The starting design is a 123-residue nanobody modelled against a peptidase M15A C-terminal domain-containing protein. It lays its long CDR3 across the target's loops and helices, with CDR1, CDR2 and part of the framework alongside. All structures and effects on binding described here are computed, not measured in a laboratory.

The target, possibly a single domain of the protein: MIMSEWKNFRDEELQCKCCGADNTSLEFRELMDIVQELREELGFPFRITSAYRCEDHPIEAKKDKHGQHTIAAIDINVWGDQAVRLIEAALEKGITGLGVNQKGPYHQRFIHLDMRDGPRVIWSY

The starting design: EVQLLESGGGEVQPGGSLRLSCAASGFTVSDYYMSWYRQAPGKQREWVSTIDPDGTTKYAESVKGRFTISRDNAKNTLYLQMSSLRAEDTAVYYCATFIFYDDDNSDHEARYWGQGTLVTVKP

Computed backbone of the complex, before any changes:
Amino acid sequence: MIMSEWKNFRDEELQCKCCGADNTSLEFRELMDIVQELREELGFPFRITSAYRCEDHPIEAKKDKHGQHTIAAIDINVWGDQAVRLIEAALEKGITGLGVNQKGPYHQRFIHLDMRDGPRVIWSY
Amino acid sequence: EVQLLESGGGEVQPGGSLRLSCAASGFTVSDYYMSWYRQAPGKQREWVSTIDPDGTTKYAESVKGRFTISRDNAKNTLYLQMSSLRAEDTAVYYCATFIFYDDDNSDHEARYWGQGTLVTVKP
Repeated sequence: MIMSEWKNFRDEELQCKCCGADNTSLEFRELMDIVQELREELGFPFRITSAYRCEDHPIEAKKDKHGQHTIAAIDINVWGDQAVRLIEAALEKGITGLGVNQKGPYHQRFIHLDMRDGPRVIWSY
Repeated sequence: EVQLLESGGGEVQPGGSLRLSCAASGFTVSDYYMSWYRQAPGKQREWVSTIDPDGTTKYAESVKGRFTISRDNAKNTLYLQMSSLRAEDTAVYYCATFIFYDDDNSDHEARYWGQGTLVTVKP
């Protein structure tokens, strides 16, 4: 049995939903190493709603310029205190892209994390 | 309510064939990406095949040429025709869809799973 490189995350939840492809980039490994540390330090489960999206993924295929999910990004279903704790810890570990979706039903809320080049940014959806 | 109900699993000899079915309700199968996944004993769930709304199909390398994904839109049903079955194809097979939200302010997606159907290929 081949174990996931990141012990708290299943391969299936990190793969592209449209084609099952893995993200093998160095950028994604760097991001996931941070995400695994966050998971261990914060001590609550991370429900992953999105990670790798290939260029043919329907969300990405309609964009003129592909988003960070084609390089390295992860969306975590979290809200309330857990979202605040995740944001604080993620910024301390060098996360540079932070997207906030904290509206609507709880199962649709998420925090987006990425390691984009340049100065840190936060945005809301 | 989205529901996915798999059927058609069973025991088969190596080289044999089976057709799996996935009856869908609560949505129209031709509007969304529909997939098969499988989980062998002691392994993680792995992607097998996808059919998109336009009818384009994709397959994992391990099943190309042996498995065919299809759908019957009148019956709102997804199929997986499996041929030339091997011992390593033994697994619980899951029907899945993902629904994505194309809102100007939100790029997110959600996955829905069936209960699974067991396929056993005898050694």

Numbering runs sequentially along each chain and follows no antibody scheme. Binder residues Y33, W47, T50 and F98 gather around the target's K17–G20 loop, while F100 rests on target P58 and I59. Binder E109 pairs with target K17 and R53, and binder K58 with target D56. From the framework, Q44 and W113 meet target D11 and E12. Each variant is made from, and compared with, the best design so far, called the template.

F100I/D102L replaces the ring lying on target P58 and I59 and an aspartate paired with target K62. Following these replacements, the target is predicted to be bound far better than by the starting design, and the variant becomes the template. I100 keeps the packing, L102 only grazes K62, and binder S106 settles against target Y125. The salt bridge appears dispensable, though neither replacement can be credited alone.

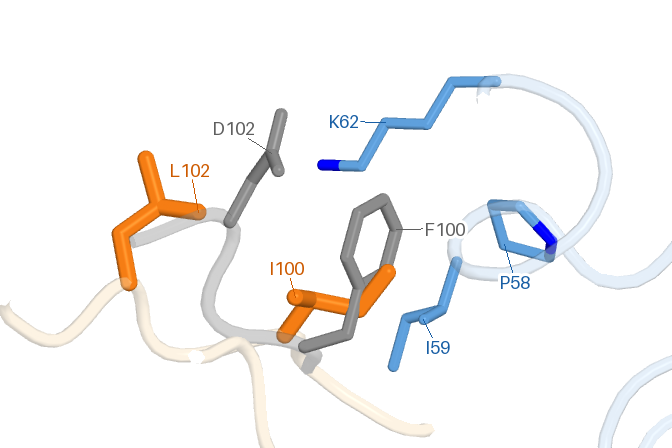
F100I/D102L beside target P58, I59 and K62, with old side chains gray, new ones orange and target residues blue. In every panel, a dashed line is a polar contact in that particular model; the text goes by what most predictions agree on, which may be fewer bonds.

S106M lengthens the serine that now touches target Y125. It would seem that this leaves predicted affinity far lower. The binder no longer takes up a reliable pose, perhaps because this part of CDR3 has little room for methionine.

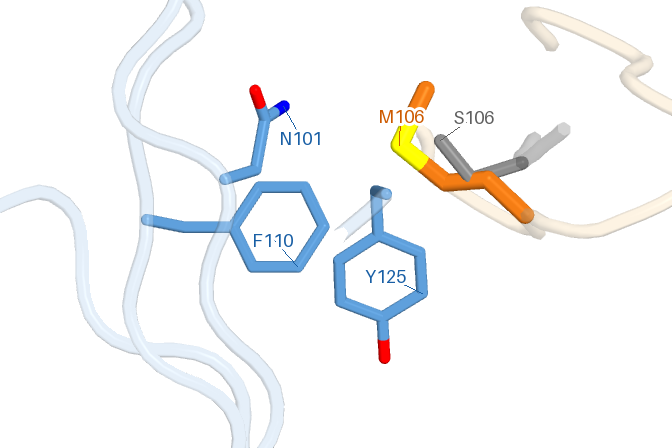
S106M near target N101, F110 and Y125.

N105L/H108V changes an asparagine that brushes target Y125 and a histidine resting on target F110. Modelled binding afterward is far worse than that of the template. No dependable pose emerges. Valine may be too short to replace the ring against F110, but the leucine could also be responsible.

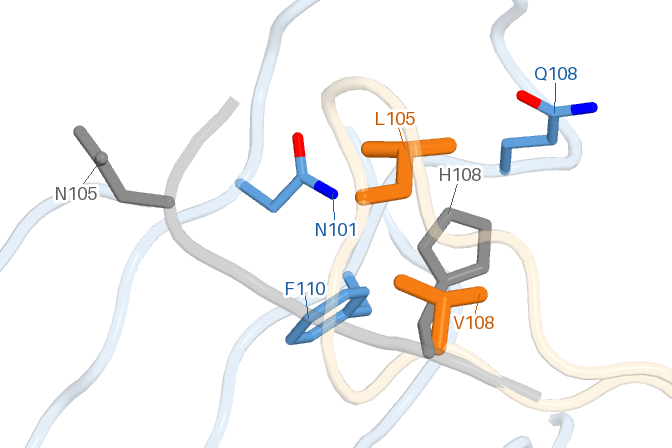
N105L/H108V near target N101, Q108 and F110.

D103K reverses the charge of a CDR3 residue with no lasting target contact. Probably, by the prediction, it leaves the binder holding the target about as tightly, and the template stands. The lysine finds no partner either, although binder E109 gains packing on target I59. Charge here seems to matter little.

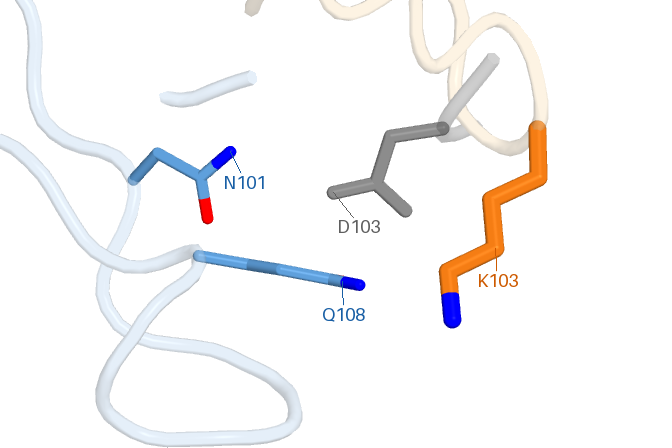
D103K with target N101 and Q108.

I100L/E109L alters the residue on target P58 and I59, along with the glutamate that bridges target K17 and R53 and hydrogen-bonds to S50 and H57. In brief, the pair seems to hurt computed binding severely. The complex cannot be placed with confidence. Leucine at 109 would leave those charged and polar groups without their partner, a likely cause that this variant does not isolate.

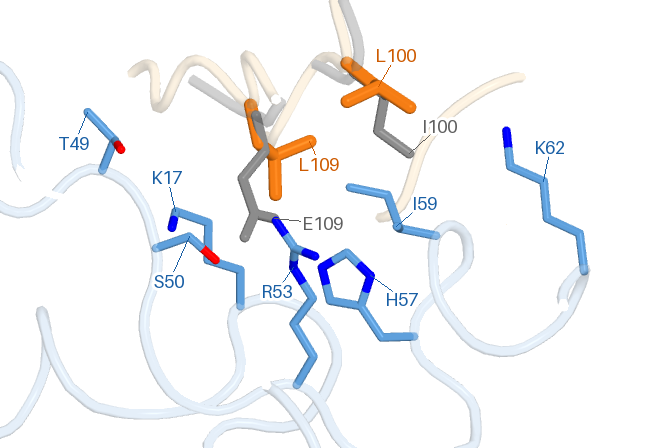
I100L/E109L laid onto the template's pose, near target K17, S50, R53, H57 and I59.

S35T adds a methyl group to a CDR1 serine that just reaches target K17. Following S35T, the target is expected to be bound worse than by the template. Threonine makes the same glancing contact, so the contacts do not explain the loss.

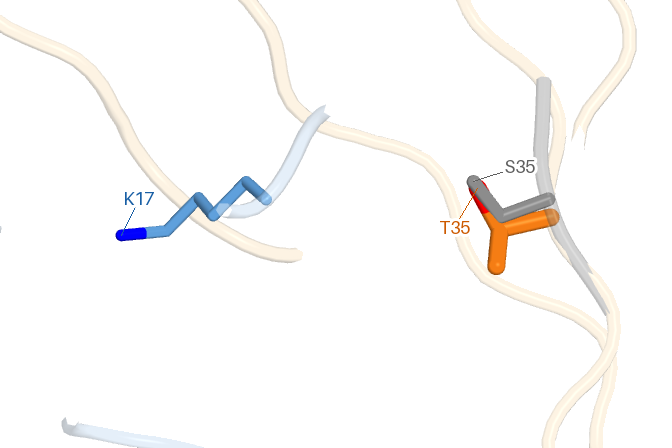
S35T beside target K17.

D52A trims a CDR2 aspartate that has no consistent contact with the target. It would seem that D52A leaves predicted affinity higher, and it is carried forward. Alanine makes no steady contact either. Binder E109 gains packing on target I59, but it also did so with D103K, to no benefit, so the cause remains unclear.

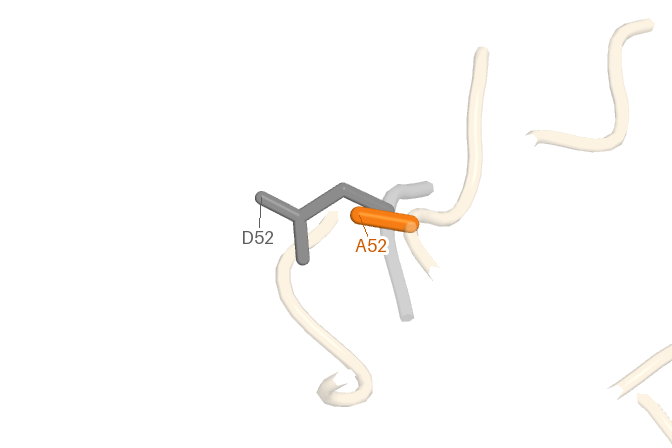
D52A, with no target residue close enough to be drawn.

T50V/F98Y removes a hydroxyl from one position and adds one to another. T50 touches target C18 and hydrogen-bonds to its backbone, while F98 nestles among target K17, C18, H57 and P58. Computed binding after the exchange is far worse than that of the template. The pose becomes uncertain: valine cannot form a side-chain hydrogen bond, and tyrosine may crowd a snug site.

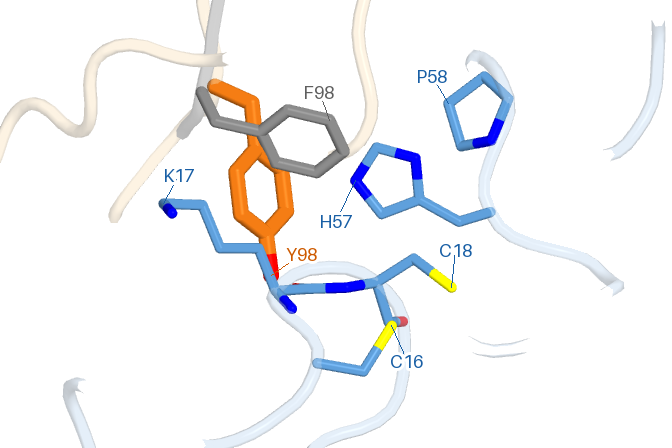
F98Y laid onto the template's pose, among target K17, C18, H57 and P58.

Y33R/S106D places charges at the tyrosine lying on target C18 and P58 and at a serine that has no stable contact in this template. Probably, the pair leaves the modelled binder holding the target far less tightly. No trustworthy pose results. Arginine may suit the nonpolar patch poorly, or position 106 may again resist a larger residue.

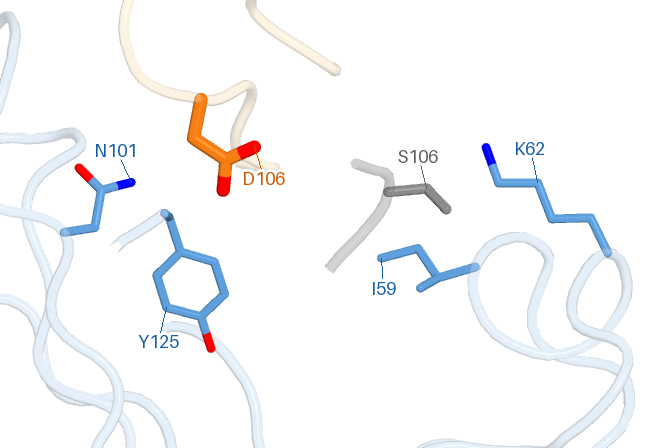
S106D laid onto the template's pose, near target I59, K62, N101 and Y125.

Y33F takes only the hydroxyl from that same tyrosine. In short, it seems to hurt predicted binding. The ring still covers target C18 and P58, while binder E109 loses touch with target I59. The hydroxyl may help indirectly, since it has no evident hydrogen-bond partner on the target.

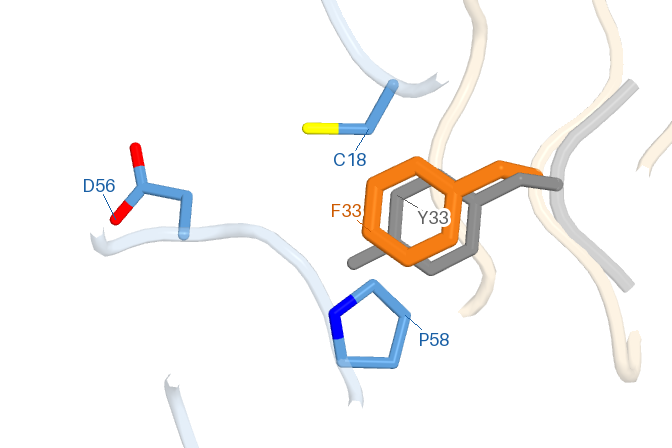
Y33F beside target C18, D56 and P58.

N105D/R111Q changes the asparagine skimming target Y125 and an arginine lying against target K17. Following these replacements, the target is predicted to be bound far worse than by the template. Q111 still meets K17 and D105 grazes target S124; binder R45 gains contact with target E12, and binder E109 leaves target I59. These modest shifts hardly explain so large a loss, and the more negative CDR3 may contribute.

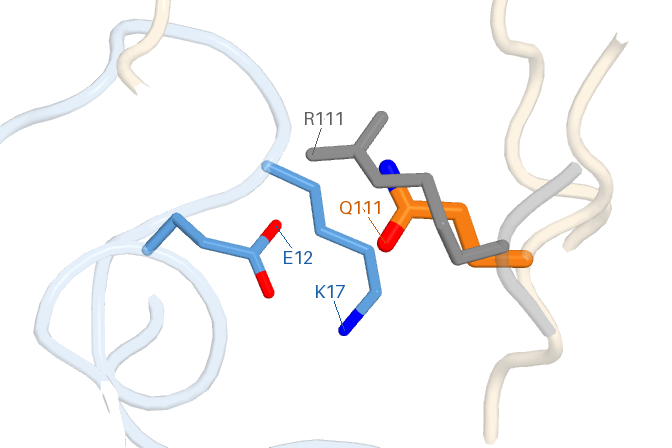
R111Q near target E12 and K17.

T50Q/D107I replaces the threonine on target C18 and an aspartate whose backbone hydrogen-bonds to target R53. It would seem that the pair leaves computed affinity far lower. Q50 preserves the threonine's contacts, but I107 trades the R53 bond for packing on target I59, and binder K58 parts from target D56. The new nonpolar contact presumably fails to repay the lost polar ones.

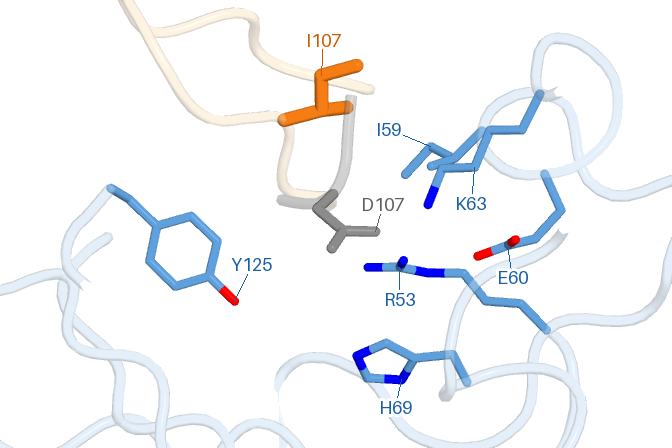
D107I among target R53, I59, K63 and Y125.

I100Y/H108Y puts tyrosines in place of the isoleucine on target P58 and I59 and the histidine on target Q108 and F110. Predicted binding afterward is better than that of the template, and both replacements are kept. Each tyrosine retains the earlier packing, and binder Y108 adds a hydrogen bond to the backbone of target H107. Binder L102 now lies against target I59 and K62, as binder E109 releases I59. Both the added bond and the closer fit of L102 may help.

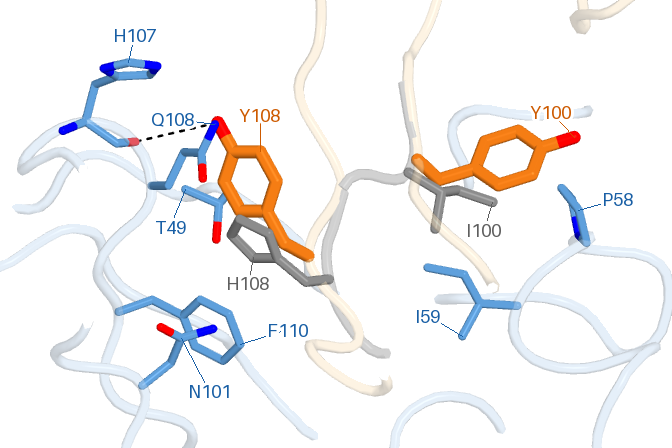
I100Y/H108Y with target P58, I59, H107, Q108 and F110.

Y100I returns isoleucine to the position on target P58 and I59 while retaining binder Y108. Probably, in the model, this leaves the binder holding the target less tightly, so Y100 stays. I100 touches the same residues, but binder L102 loses its packing, even as binder D107 and Y108 reach target I59 and T49, respectively. Tyrosine thus appears to contribute on its own, perhaps by seating L102.

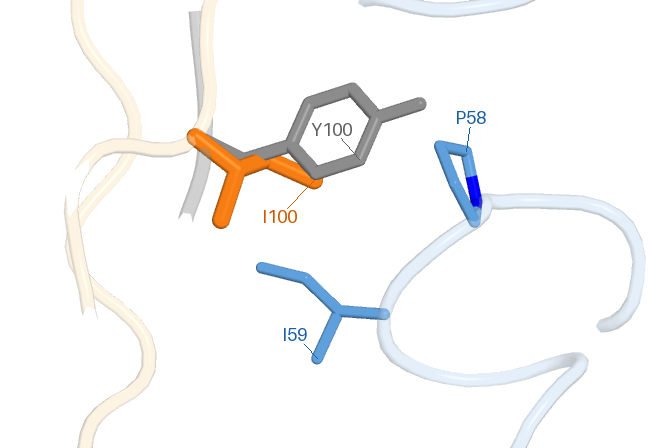
Y100I against target P58 and I59.

L102Y/E109D enlarges the leucine that rests on target I59 and K62 and bonds to K62 through its backbone. It also shortens the glutamate between target K17 and R53. Put briefly, the pair seems to hurt modelled binding greatly. Y102 extends its packing to target K63 but loses the backbone bond. D109 keeps the salt bridges and hydrogen bonds, while its packing shifts from target S50 to I59. Reaching the same partners with a shorter chain may strain the loop, as might the bulkier ring.

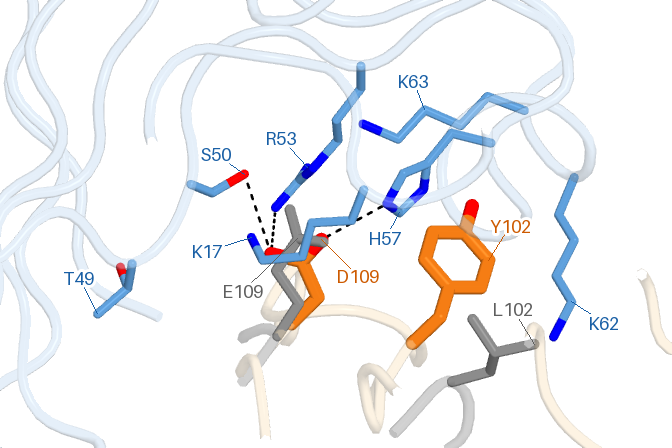
L102Y/E109D near target K17, S50, R53, H57, K62 and K63.

L102I moves the branch point of that leucine on target I59 and K62. Following L102I, the target is expected to be bound worse than by the template. Isoleucine merely brushes K62, giving up the packing and backbone bond, while binder D107 gains contact with target I59. Branching next to the backbone probably fits this stretch less well.

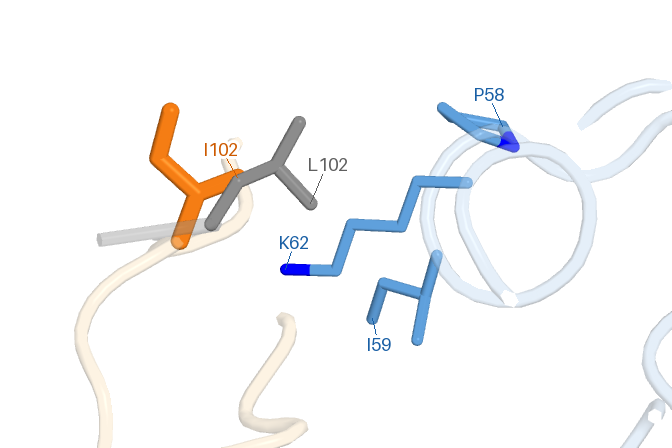
L102I beside target P58, I59 and K62.

F98W/D107Q enlarges the ring among target K17, C18, H57 and P58, and neutralizes an aspartate that now pairs with target R53 and K63 and touches Y125. It would seem that this leaves predicted affinity far lower. No convincing pose remains. Crowding at 98, lost charge pairing at 107, or both could account for it.

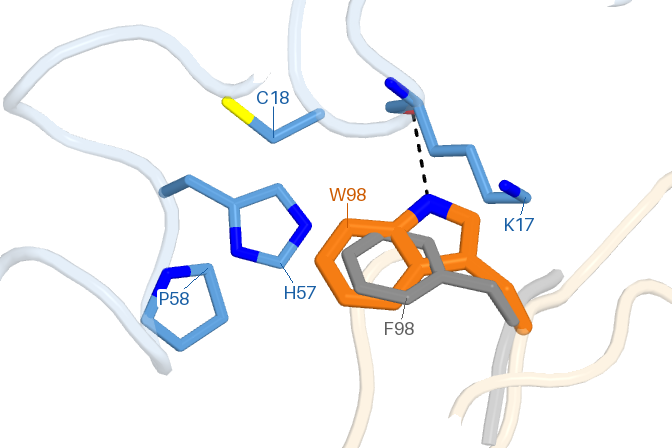
F98W among target K17, C18, H57 and P58.

The best design of the series carries D52A/F100Y/D102L/H108Y. It has a confidently modelled interface and is predicted to bind far better than the starting design.

Its sequence: EVQLLESGGGEVQPGGSLRLSCAASGFTVSDYYMSWYRQAPGKQREWVSTIAPDGTTKYAESVKGRFTISRDNAKNTLYLQMSSLRAEDTAVYYCATFIYYLDDNSDYEARYWGQGTLVTVKP

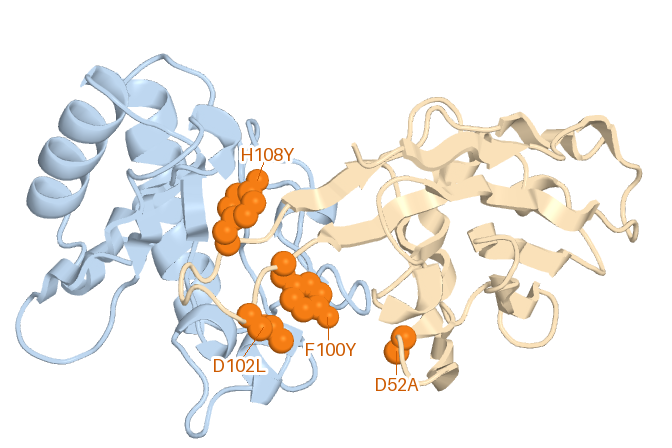
The whole final complex, with the target pale blue, the binder pale orange and side chains that differ from the start as orange spheres.

For this target, the predictions favor a binder that combines fitted nonpolar packing with well-placed acids. Around target C18, P58 and I59, they favor tyrosine at binder positions 33 and 100, phenylalanine at 98 and leucine at 102, with binder T50 bonding to the C18 backbone and W47 covering target C19 and G20. The target's basic K17, R53 and K63 are best met by binder E109 and D107, with R111 alongside, and target D56 by binder K58. Tyrosine at binder 108 offers a ring for target F110 and a hydrogen bond to the nearby backbone. Away from direct contact, alanine is preferred to aspartate at binder 52, and 103 accepts either charge.

The predictions argue against methionine at binder 106, threonine at 35, isoleucine at 102 and loss of the hydroxyl at 33. With less certainty, because the replacements came in pairs, they also disfavor enlarging F98, neutralizing D107 or R111, and shortening E109 or making it nonpolar.